How does a small protein get a grip on a helical surface covered in lysines, carboxylates and amides? Such groups are comfortable in water, and a binder has to replace that water with well-placed partners while making use of a few tyrosines and leucines. That is the problem posed by our target, an LTXXQ motif family protein from Dyadobacter.

Here is the target: MRFFAIAIFAFFVGMHQAQAQNFKAELKKLDSEIKAAYKNKKLTELEYSKLQREQDVILAAIEKAQADDIVTPDEKNKIHSKIVRSKKRLAKYKTNREVY

And here is the starting nanobody: EVQLVESGGGLVEAGGSLRLSCVASGLTFSIYYMAWFRQVPGQEREFVSHISGGSGSTYYADSVKGRFTISRDNAKNAMYLQMNELKPDDTAVYYCAATERLPIRSRLPESYDFWGQGTQVTVSS

The two are predicted to dock like this:
């Protein structure tokens, strides 16, 4: 019984830290894709600026959630939704342009 | 090759103002996160201010909030630090720093790949 309780506690702490690193890793990957699209002239200056502002907002949300050492379900959902929306916007900007 | 060149340092009396410039070459400036750090001899580099890539979002150390303003001009490949209400404690070598990667720990020098050689700011009482 004692070892089972210790394992459960360590599991929750590990999951919490891994989840926070997953958001940061996702954000780093998205940032790289935005920059690649910009370098390949798939984004206007305005579109690039908007996506970069979204990245700053998402990073701030991650940092705020981590300040409590516990990411709540609501914080997790809000961060995830922001990342998904930014990915969709990037895809739209890359594919809605009629440019050769 | 990436080069960062600071300018605008000098000697100023307490309460005065200076404007630092950092001109970058060899990079696509608008995708770079930029920062100012400062260092007193014998101490570690201290974070001053950060400015995001295309968004221009800014971030300041508590010790300079309200007195310093970071800005950038992507057309000129330049970043600036307007320093007002200078204090003797602001005396340091000021460094321009840059990275293309998202700087998760933007206050740490290790987050930045490129550095200028620094410009001396001296504030006399």
């Amino acid at each position: 019984m004692r070892f089972f309780a210790i394992a459960i506690f360590a599991f929750f702490v590990g999951m919490h830290q891994a989840q926070a690193q997953n958001f940061k890793a996702e954000l780093k990957k998205l940032d790289s894709e935005i920059k690649a699209a910009y370098k390949n002239k798939k984004l206007t200056e305005l579109e690039y600026s908007k996506l970069q502002r979204e990245q700053d907002v998402i990073l701030a949300a991650i940092e705020k959630a981590q300040a409590d050492d516990i990411v709540t379900p609501d914080e997790k959902n809000k961060i995830h939704s922001k990342i998904v929306r930014s990915k969709k916007r990037l895809a739209k900007y890359k594919t809605n342009r009629e440019v050769y | 090759e990436v080069q960062l060149v600071e300018s605008g340092g000098g000697l100023v009396e307490a309460g005065g103002s200076l404007r630092l410039s950092c001109v970058a070459s060899g990079l696509t400036f608008s995708i770079y996160y930029m920062a100012w750090f400062r260092q007193v001899p014998g101490q570690e580099r201290e974070f001053v201010s950060h400015i995001s890539g295309g968004s221009g979002s800014t971030y300041y150390a508590d010790s300079v909030k309200g007195r310093f303003t970071i800005s950038r001009d992507n057309a000129k490949n330049a970043m600036y630090l307007q320093m007002n209400e200078l204090k003797p404690d602001d005396t340091a070598v000021y460094y321009c720093a840059a990275t293309e990667r998202l700087p998760i720990r933007s206050r740490l020098p290790e987050s930045y790949d490129f550095w200028g050689q620094g410009t001396q700011v001296t504030v006399s009482s």

Numbering runs sequentially along each chain, without an antibody scheme. Every structure is computed, and every verdict on binding describes a predicted interface that no experiment has checked.

At the outset, the binder's CDR1 loop lies by the target's Tyr38 and Tyr48, CDR2 gathers serines around Asp56, and CDR3 runs along the stretch from Lys24 to Lys39. A script chooses the mutations, and we compare each variant with the reference, the best design up to that point.

## Variant 1: positions 30, 33 and 102

We change serine 30 to asparagine, tyrosine 33 to leucine and leucine 102 to isoleucine, and predicted binding is weaker. In the reference, the binder's Tyr33 hydrogen-bonds to the target's Asp31 and Gln52, while Leu102 rests against Leu27, Lys28 and Asp31. Leucine has no hydroxyl to offer, and isoleucine branches earlier. Either could matter, but the variant has no reliable placement, so we cannot assign blame.

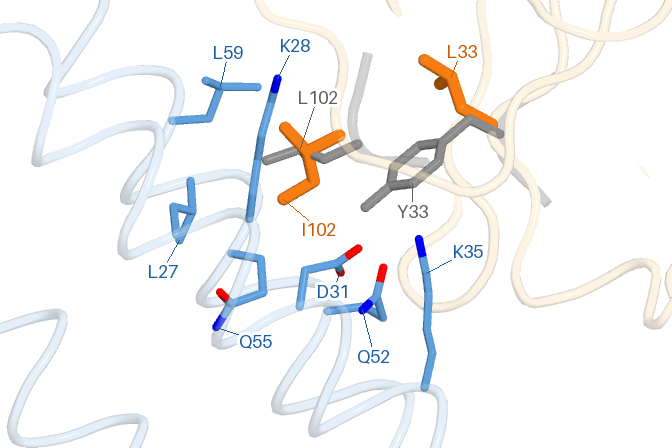
Leucine 102 to isoleucine and tyrosine 33 to leucine near the target's Leu27, Asp31 and Gln52, with old side chains gray, new ones orange and target residues blue. In every panel, a dashed line is a polar contact in that particular model; the discussion ignores those that don't recur across predictions.

## Variant 2: positions 31 and 33

With isoleucine 31 to glutamine and tyrosine 33 to aspartate, the design ranks lower. The binder's Ile31 sits among the target's Lys35, Tyr38, Lys39 and Tyr48, whose rings and carbon chains suit a nonpolar neighbor. Glutamine is polar, and the new aspartate could repel the target's Asp31. Both explanations are inferences, since the docking is uncertain.

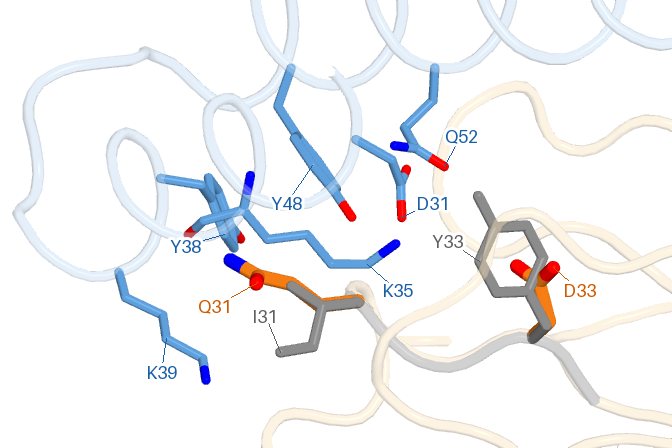
Isoleucine 31 to glutamine and tyrosine 33 to aspartate, overlaid on the earlier pose beside the target's Asp31, Tyr38 and Tyr48.

## Variant 3: positions 30, 31 and 106

Serine 30 to asparagine, isoleucine 31 to leucine and serine 106 to proline together are predicted to boost binding. The binder's Asn30 keeps serine's hydrogen bond to the target's Tyr38 and its backbone bond to Tyr48. It also leans against Tyr38 and reaches Glu45 with a new hydrogen bond. Leu31 keeps isoleucine's neighbors, and position 106 makes no lasting contact before or after. The longer amide is a plausible contributor, though nothing isolates it. All three mutations enter the reference.

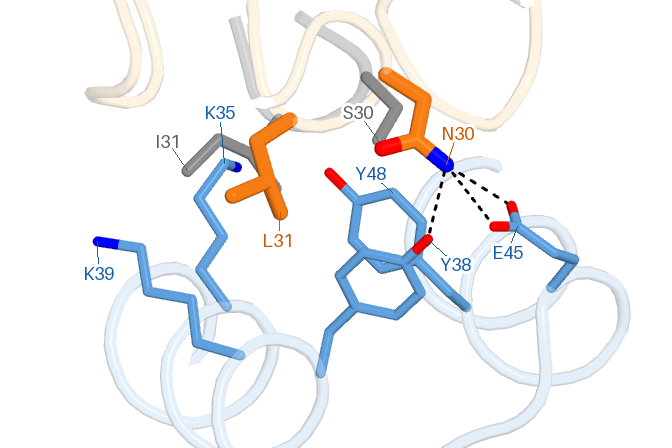
Isoleucine 31 to leucine and serine 30 to asparagine beside the target's Tyr38, Glu45 and Tyr48.

## Variant 4: position 103

Proline 103 to aspartate is predicted to bind worse. The proline only grazes the target's Leu59, and the variant cannot be placed with confidence, so contacts explain little. Perhaps the ring holds CDR3 in shape, or a charge is unwelcome here.

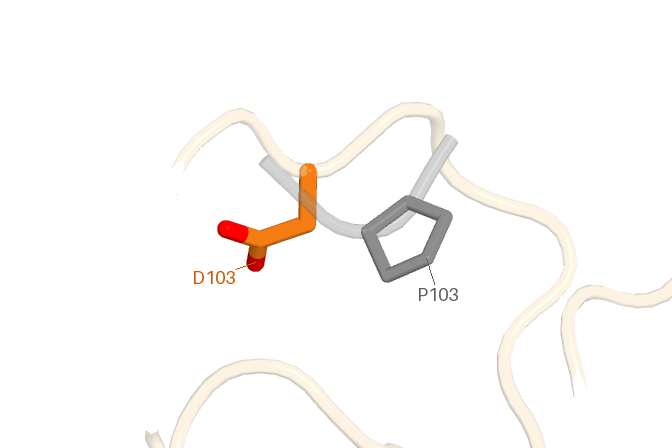
Proline 103 to aspartate, with no target residue near enough to be drawn.

## Variant 5: positions 30, 31 and 55

The mutations are asparagine 30 to histidine, leucine 31 to tyrosine and serine 55 to arginine, and the modelled interaction gets weaker. Each enlarges an interface residue. The binder's Ser55, for instance, lies against the target's Gln52 and Arg53 and hydrogen-bonds to Asp56, so arginine would bring bulk and positive charge beside another arginine. Without a dependable pose, crowding remains a guess.

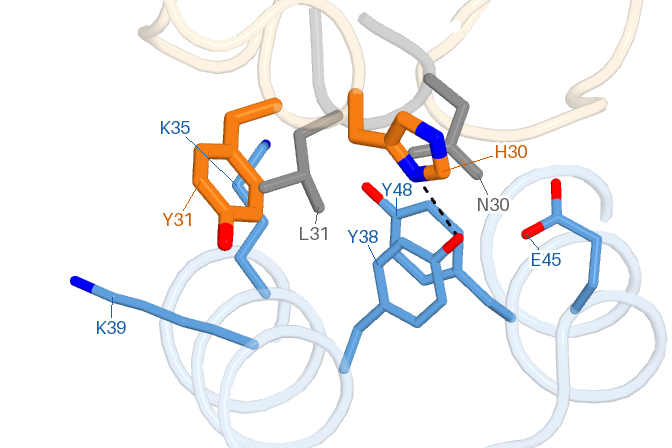
Leucine 31 to tyrosine and asparagine 30 to histidine near the target's Tyr38, Glu45 and Tyr48.

## Variant 6: position 55

Serine 55 to asparagine leaves predicted binding about the same. Serine's contacts, including its bond to the target's Asp56, give way to backbone hydrogen bonds with Ser49 and Arg53. Nearby, the binder's Ser57 gains a backbone bond to Asp56, while Gly54 loses one to Ser49. This looks like an even trade, and the reference keeps serine.

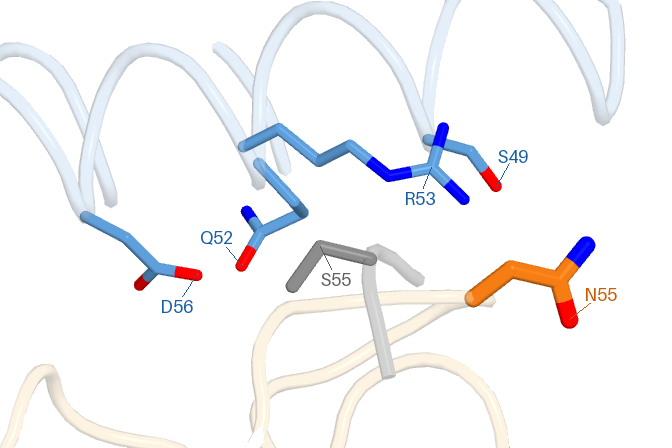
Serine 55 to asparagine among the target's Ser49, Gln52, Arg53 and Asp56.

## Variant 7: position 31

Leucine 31 to phenylalanine ranks lower. Leucine nestles among the target's Lys35, Tyr38, Lys39 and Tyr48, whereas the variant finds no convincing arrangement. Both side chains are nonpolar, so I infer that shape matters, and that a broad, rigid ring fits this space poorly.

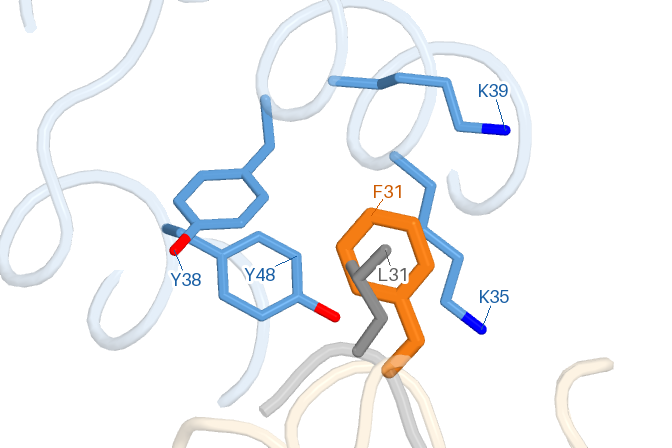
Leucine 31 to phenylalanine amid the target's Lys35, Tyr38, Lys39 and Tyr48.

## Variant 8: positions 28 and 101

After threonine 28 to isoleucine and arginine 101 to proline, the modelled interaction gets stronger. Both positions stay peripheral: 28 brushes the target's Tyr38 and now Lys39, and 101 brushes Asp31 and now Lys35. Elsewhere, the binder's Leu31 gains a backbone hydrogen bond to Lys35, while Tyr33 loses its bonds to Asp31, Lys35 and Gln52.

Those contacts do not readily explain the gain. Proline may stiffen CDR3, or removing a positive charge near lysines may help. We carry both mutations forward.

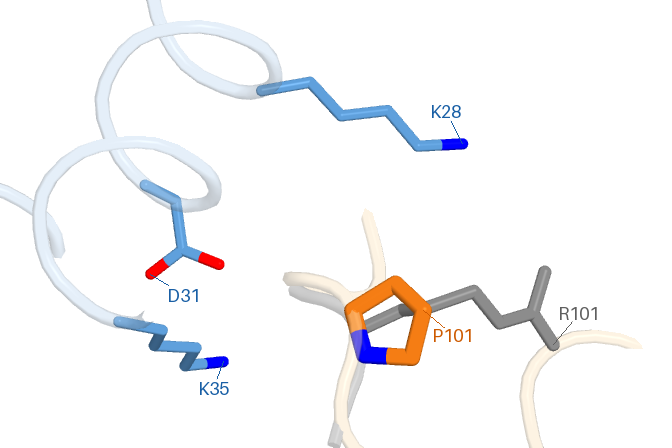
Arginine 101 to proline near the target's Lys28, Asp31 and Lys35.

## Variant 9: position 52

Serine 52 to asparagine is predicted to bind far better. The serine hydrogen-bonds to the target's Asp56. Asparagine keeps that bond, settles against Asp56 and adds a hydrogen bond to the target's Gln52. Over in CDR3, the binder's Arg107 gains a salt bridge with Glu63.

Here a single mutation earns the credit. An amide can both donate and accept hydrogen bonds, and this one seems to have the right reach to link these neighbors. Asn52 joins the reference.

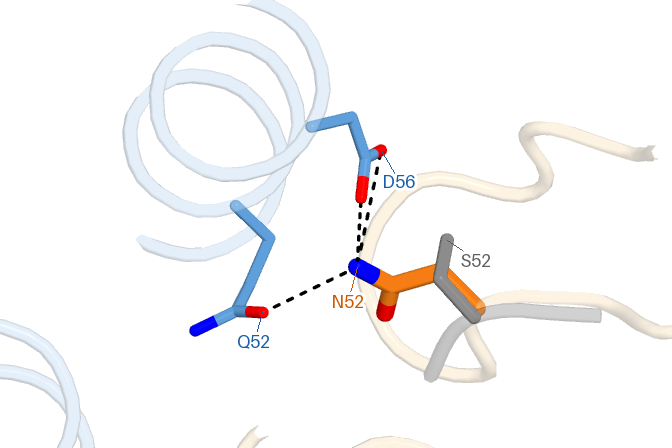
Serine 52 to asparagine beside the target's Gln52 and Asp56.

## Variant 10: positions 52 and 104

With asparagine 52 to aspartate and isoleucine 104 to leucine, predicted binding is much weaker. Aspartate resembles asparagine in shape, but it lacks the hydrogen-bond donor and would set a negative charge against the target's Asp56. I suspect that repulsion, although the pose is unresolved and the binder's Ile104, which lies against Lys24, Lys28 and Leu59, changes too.

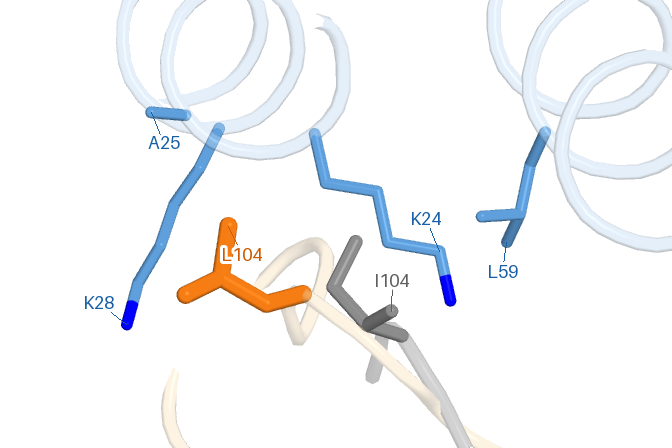
Isoleucine 104 to leucine near the target's Lys24, Lys28 and Leu59.

## Variant 11: positions 55 and 104

Serine 55 to threonine with isoleucine 104 to asparagine ranks far lower. Threonine keeps a hydroxyl but adds a methyl group close to the target's Gln52 and Arg53. Asparagine replaces a hydrocarbon side chain that covers Leu59 and the neighboring lysines. No trustworthy complex emerges to help separate these possible costs.

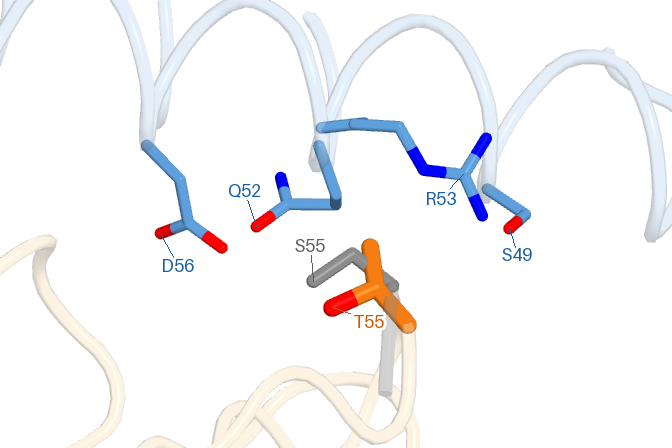
Serine 55 to threonine by the target's Gln52, Arg53 and Asp56.

## Variant 12: positions 52, 57 and 107

Asparagine 52 to glutamine, serine 57 to asparagine and arginine 107 to lysine are predicted to diminish binding sharply. The binder's new glutamine loses the hydrogen bonds to the target's Gln52 and Asp56 and only skims them. Asn57 preserves serine's contacts with Asp56, but Lys107 fails to hold the salt bridge to Glu63. The losses point to positions 52 and 107, where similar chemistry apparently cannot make up for different geometry.

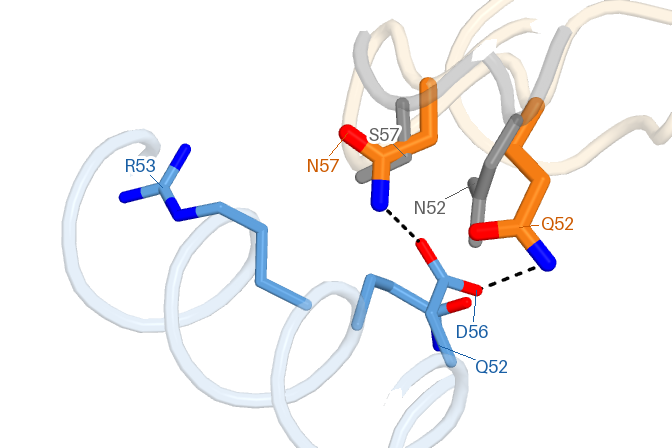
Asparagine 52 to glutamine and serine 57 to asparagine near the target's Gln52, Arg53 and Asp56.

## Variant 13: positions 31, 54 and 107

Now take leucine 31 to asparagine, glycine 54 to threonine and arginine 107 to asparagine: the modelled interaction gets much weaker. These mutations put a polar group by the target's tyrosines, add bulk where the binder's Gly54 makes a backbone bond to Ser49, and remove the charge that pairs with Glu63. Any could contribute, and the variant's position on the target is unclear.

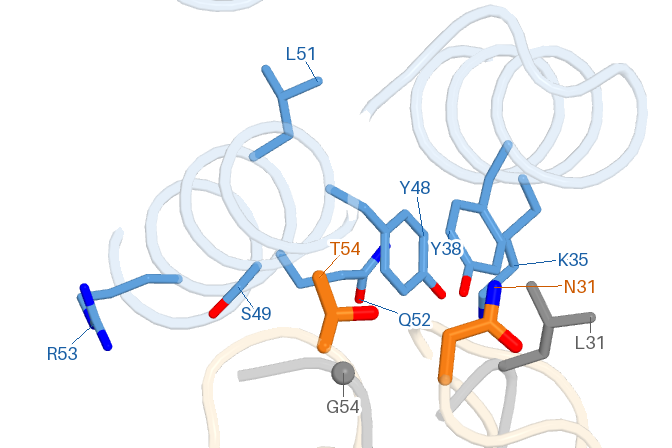
Leucine 31 to asparagine and glycine 54 to threonine, superposed on the earlier pose near the target's Tyr38, Tyr48 and Ser49.

## Variant 14: position 57

Serine 57 to lysine is predicted to bind far worse. The serine sits against the target's Asp56 and hydrogen-bonds to it, so you might expect lysine to form a salt bridge. Instead, no credible pose appears. The long chain probably overshoots a partner that a short one already reaches.

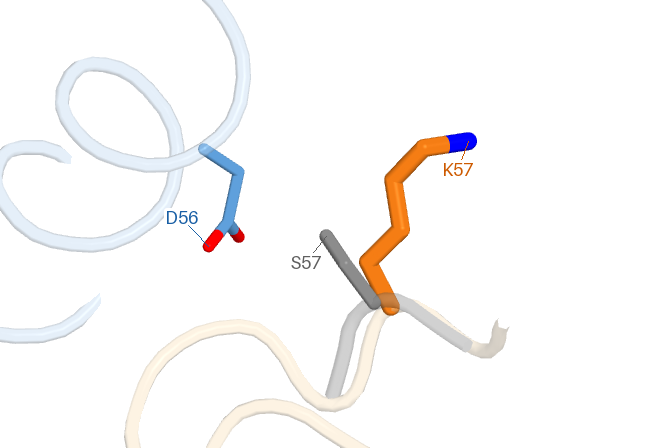
Serine 57 to lysine, laid over the earlier pose next to the target's Asp56.

## Variant 15: positions 30 and 52

For asparagine 30 to phenylalanine plus asparagine 52 to glutamine, predicted binding is far weaker. The binder's Phe30 touches the target's Tyr38, Glu45 and Tyr48 but hydrogen-bonds to none. The glutamine likewise rests on Asp56 without asparagine's bonds. The binder also loses Leu31's backbone bond to Lys35 and Arg107's salt bridge. Tyr33 regains bonds to the target's Asp31 and Gln52, and Glu100 leans on Lys35, but this evidently does not compensate.

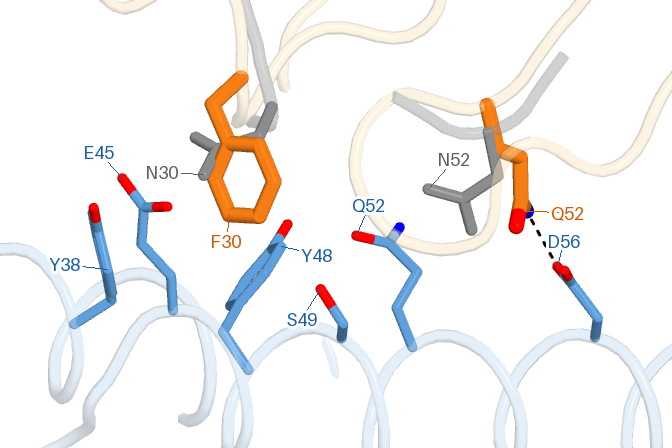
Asparagine 30 to phenylalanine and asparagine 52 to glutamine near the target's Tyr38, Glu45, Gln52 and Asp56.

## Variant 16: position 52

Asparagine 52 to tyrosine ranks much lower. The tyrosine still lies against the target's Asp56, but the hydrogen bonds to Asp56 and Gln52 are gone. With only this position changed, we can infer that contact alone is a poor substitute for those bonds.

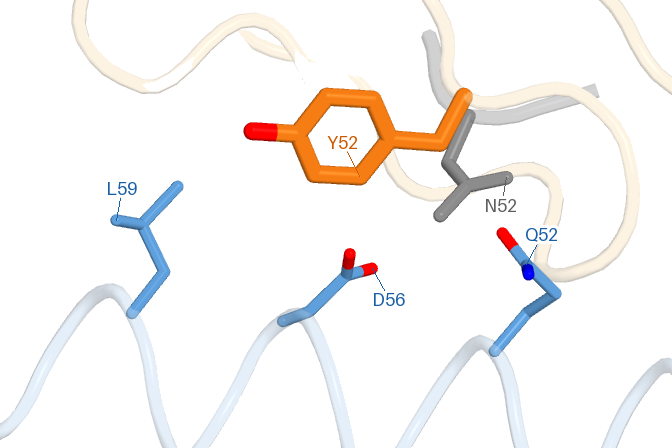
Asparagine 52 to tyrosine by the target's Gln52, Asp56 and Leu59.

## Variant 17: position 31

Leucine 31 to tryptophan is predicted to diminish binding. Tryptophan keeps the backbone bond to the target's Lys35 and still meets Tyr38 and Lys39, but no longer fits against Lys35 or Tyr48. The binder's Gly54 also loses its bond to Ser49. As with phenylalanine, the ring seems too bulky to sit as leucine does.

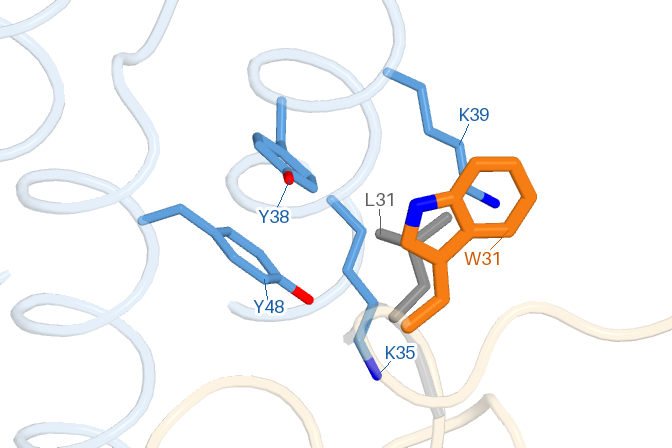
Leucine 31 to tryptophan among the target's Lys35, Tyr38, Lys39 and Tyr48.

## What the target wants

The best design is variant 9, carrying Ile28, Asn30, Leu31, Asn52, Pro101 and Pro106. It is predicted to bind far better than the start, with moderate confidence in the interface.

Its sequence is: EVQLVESGGGLVEAGGSLRLSCVASGLIFNLYYMAWFRQVPGQEREFVSHINGGSGSTYYADSVKGRFTISRDNAKNAMYLQMNELKPDDTAVYYCAATEPLPIRPRLPESYDFWGQGTQVTVSS

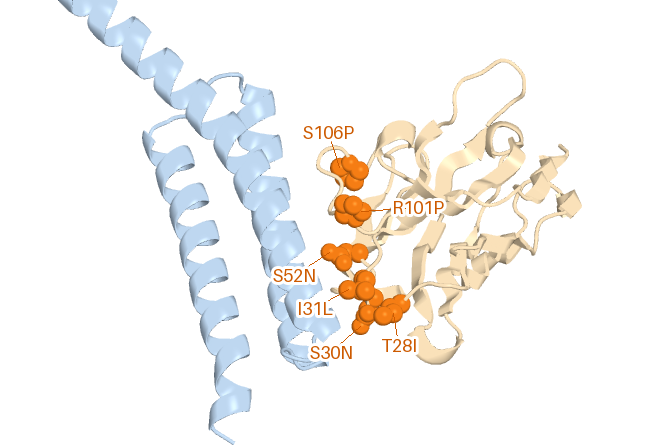
The final complex, with the target pale blue, the binder pale orange and side chains that differ from the start as orange spheres.

The predictions favor short, neutral hydrogen-bonding side chains around the target's Asp56. The clearest case is the binder's Asn52, which also reaches the target's Gln52, with Ser55 and Ser57 alongside and Gly54 bonding to Ser49. Position 55 tolerates asparagine too.

At the target's Tyr38 and Tyr48, they favor an aliphatic residue such as leucine at binder position 31, beside an Asn30 that extends to Glu45. In CDR3, the favored design lays Leu102 and Ile104 against the target's Leu27 and Leu59 respectively, and pairs Glu100 with Lys39 and Arg107 with Glu63, though none of these is tested alone.

The predictions argue against aromatic rings at binder position 31, tyrosine at 52, lysine at 57 and replacing Pro103 with aspartate. Glutamine or aspartate at 52 and polar residues at 31 also look unpromising, although they appear only alongside other mutations.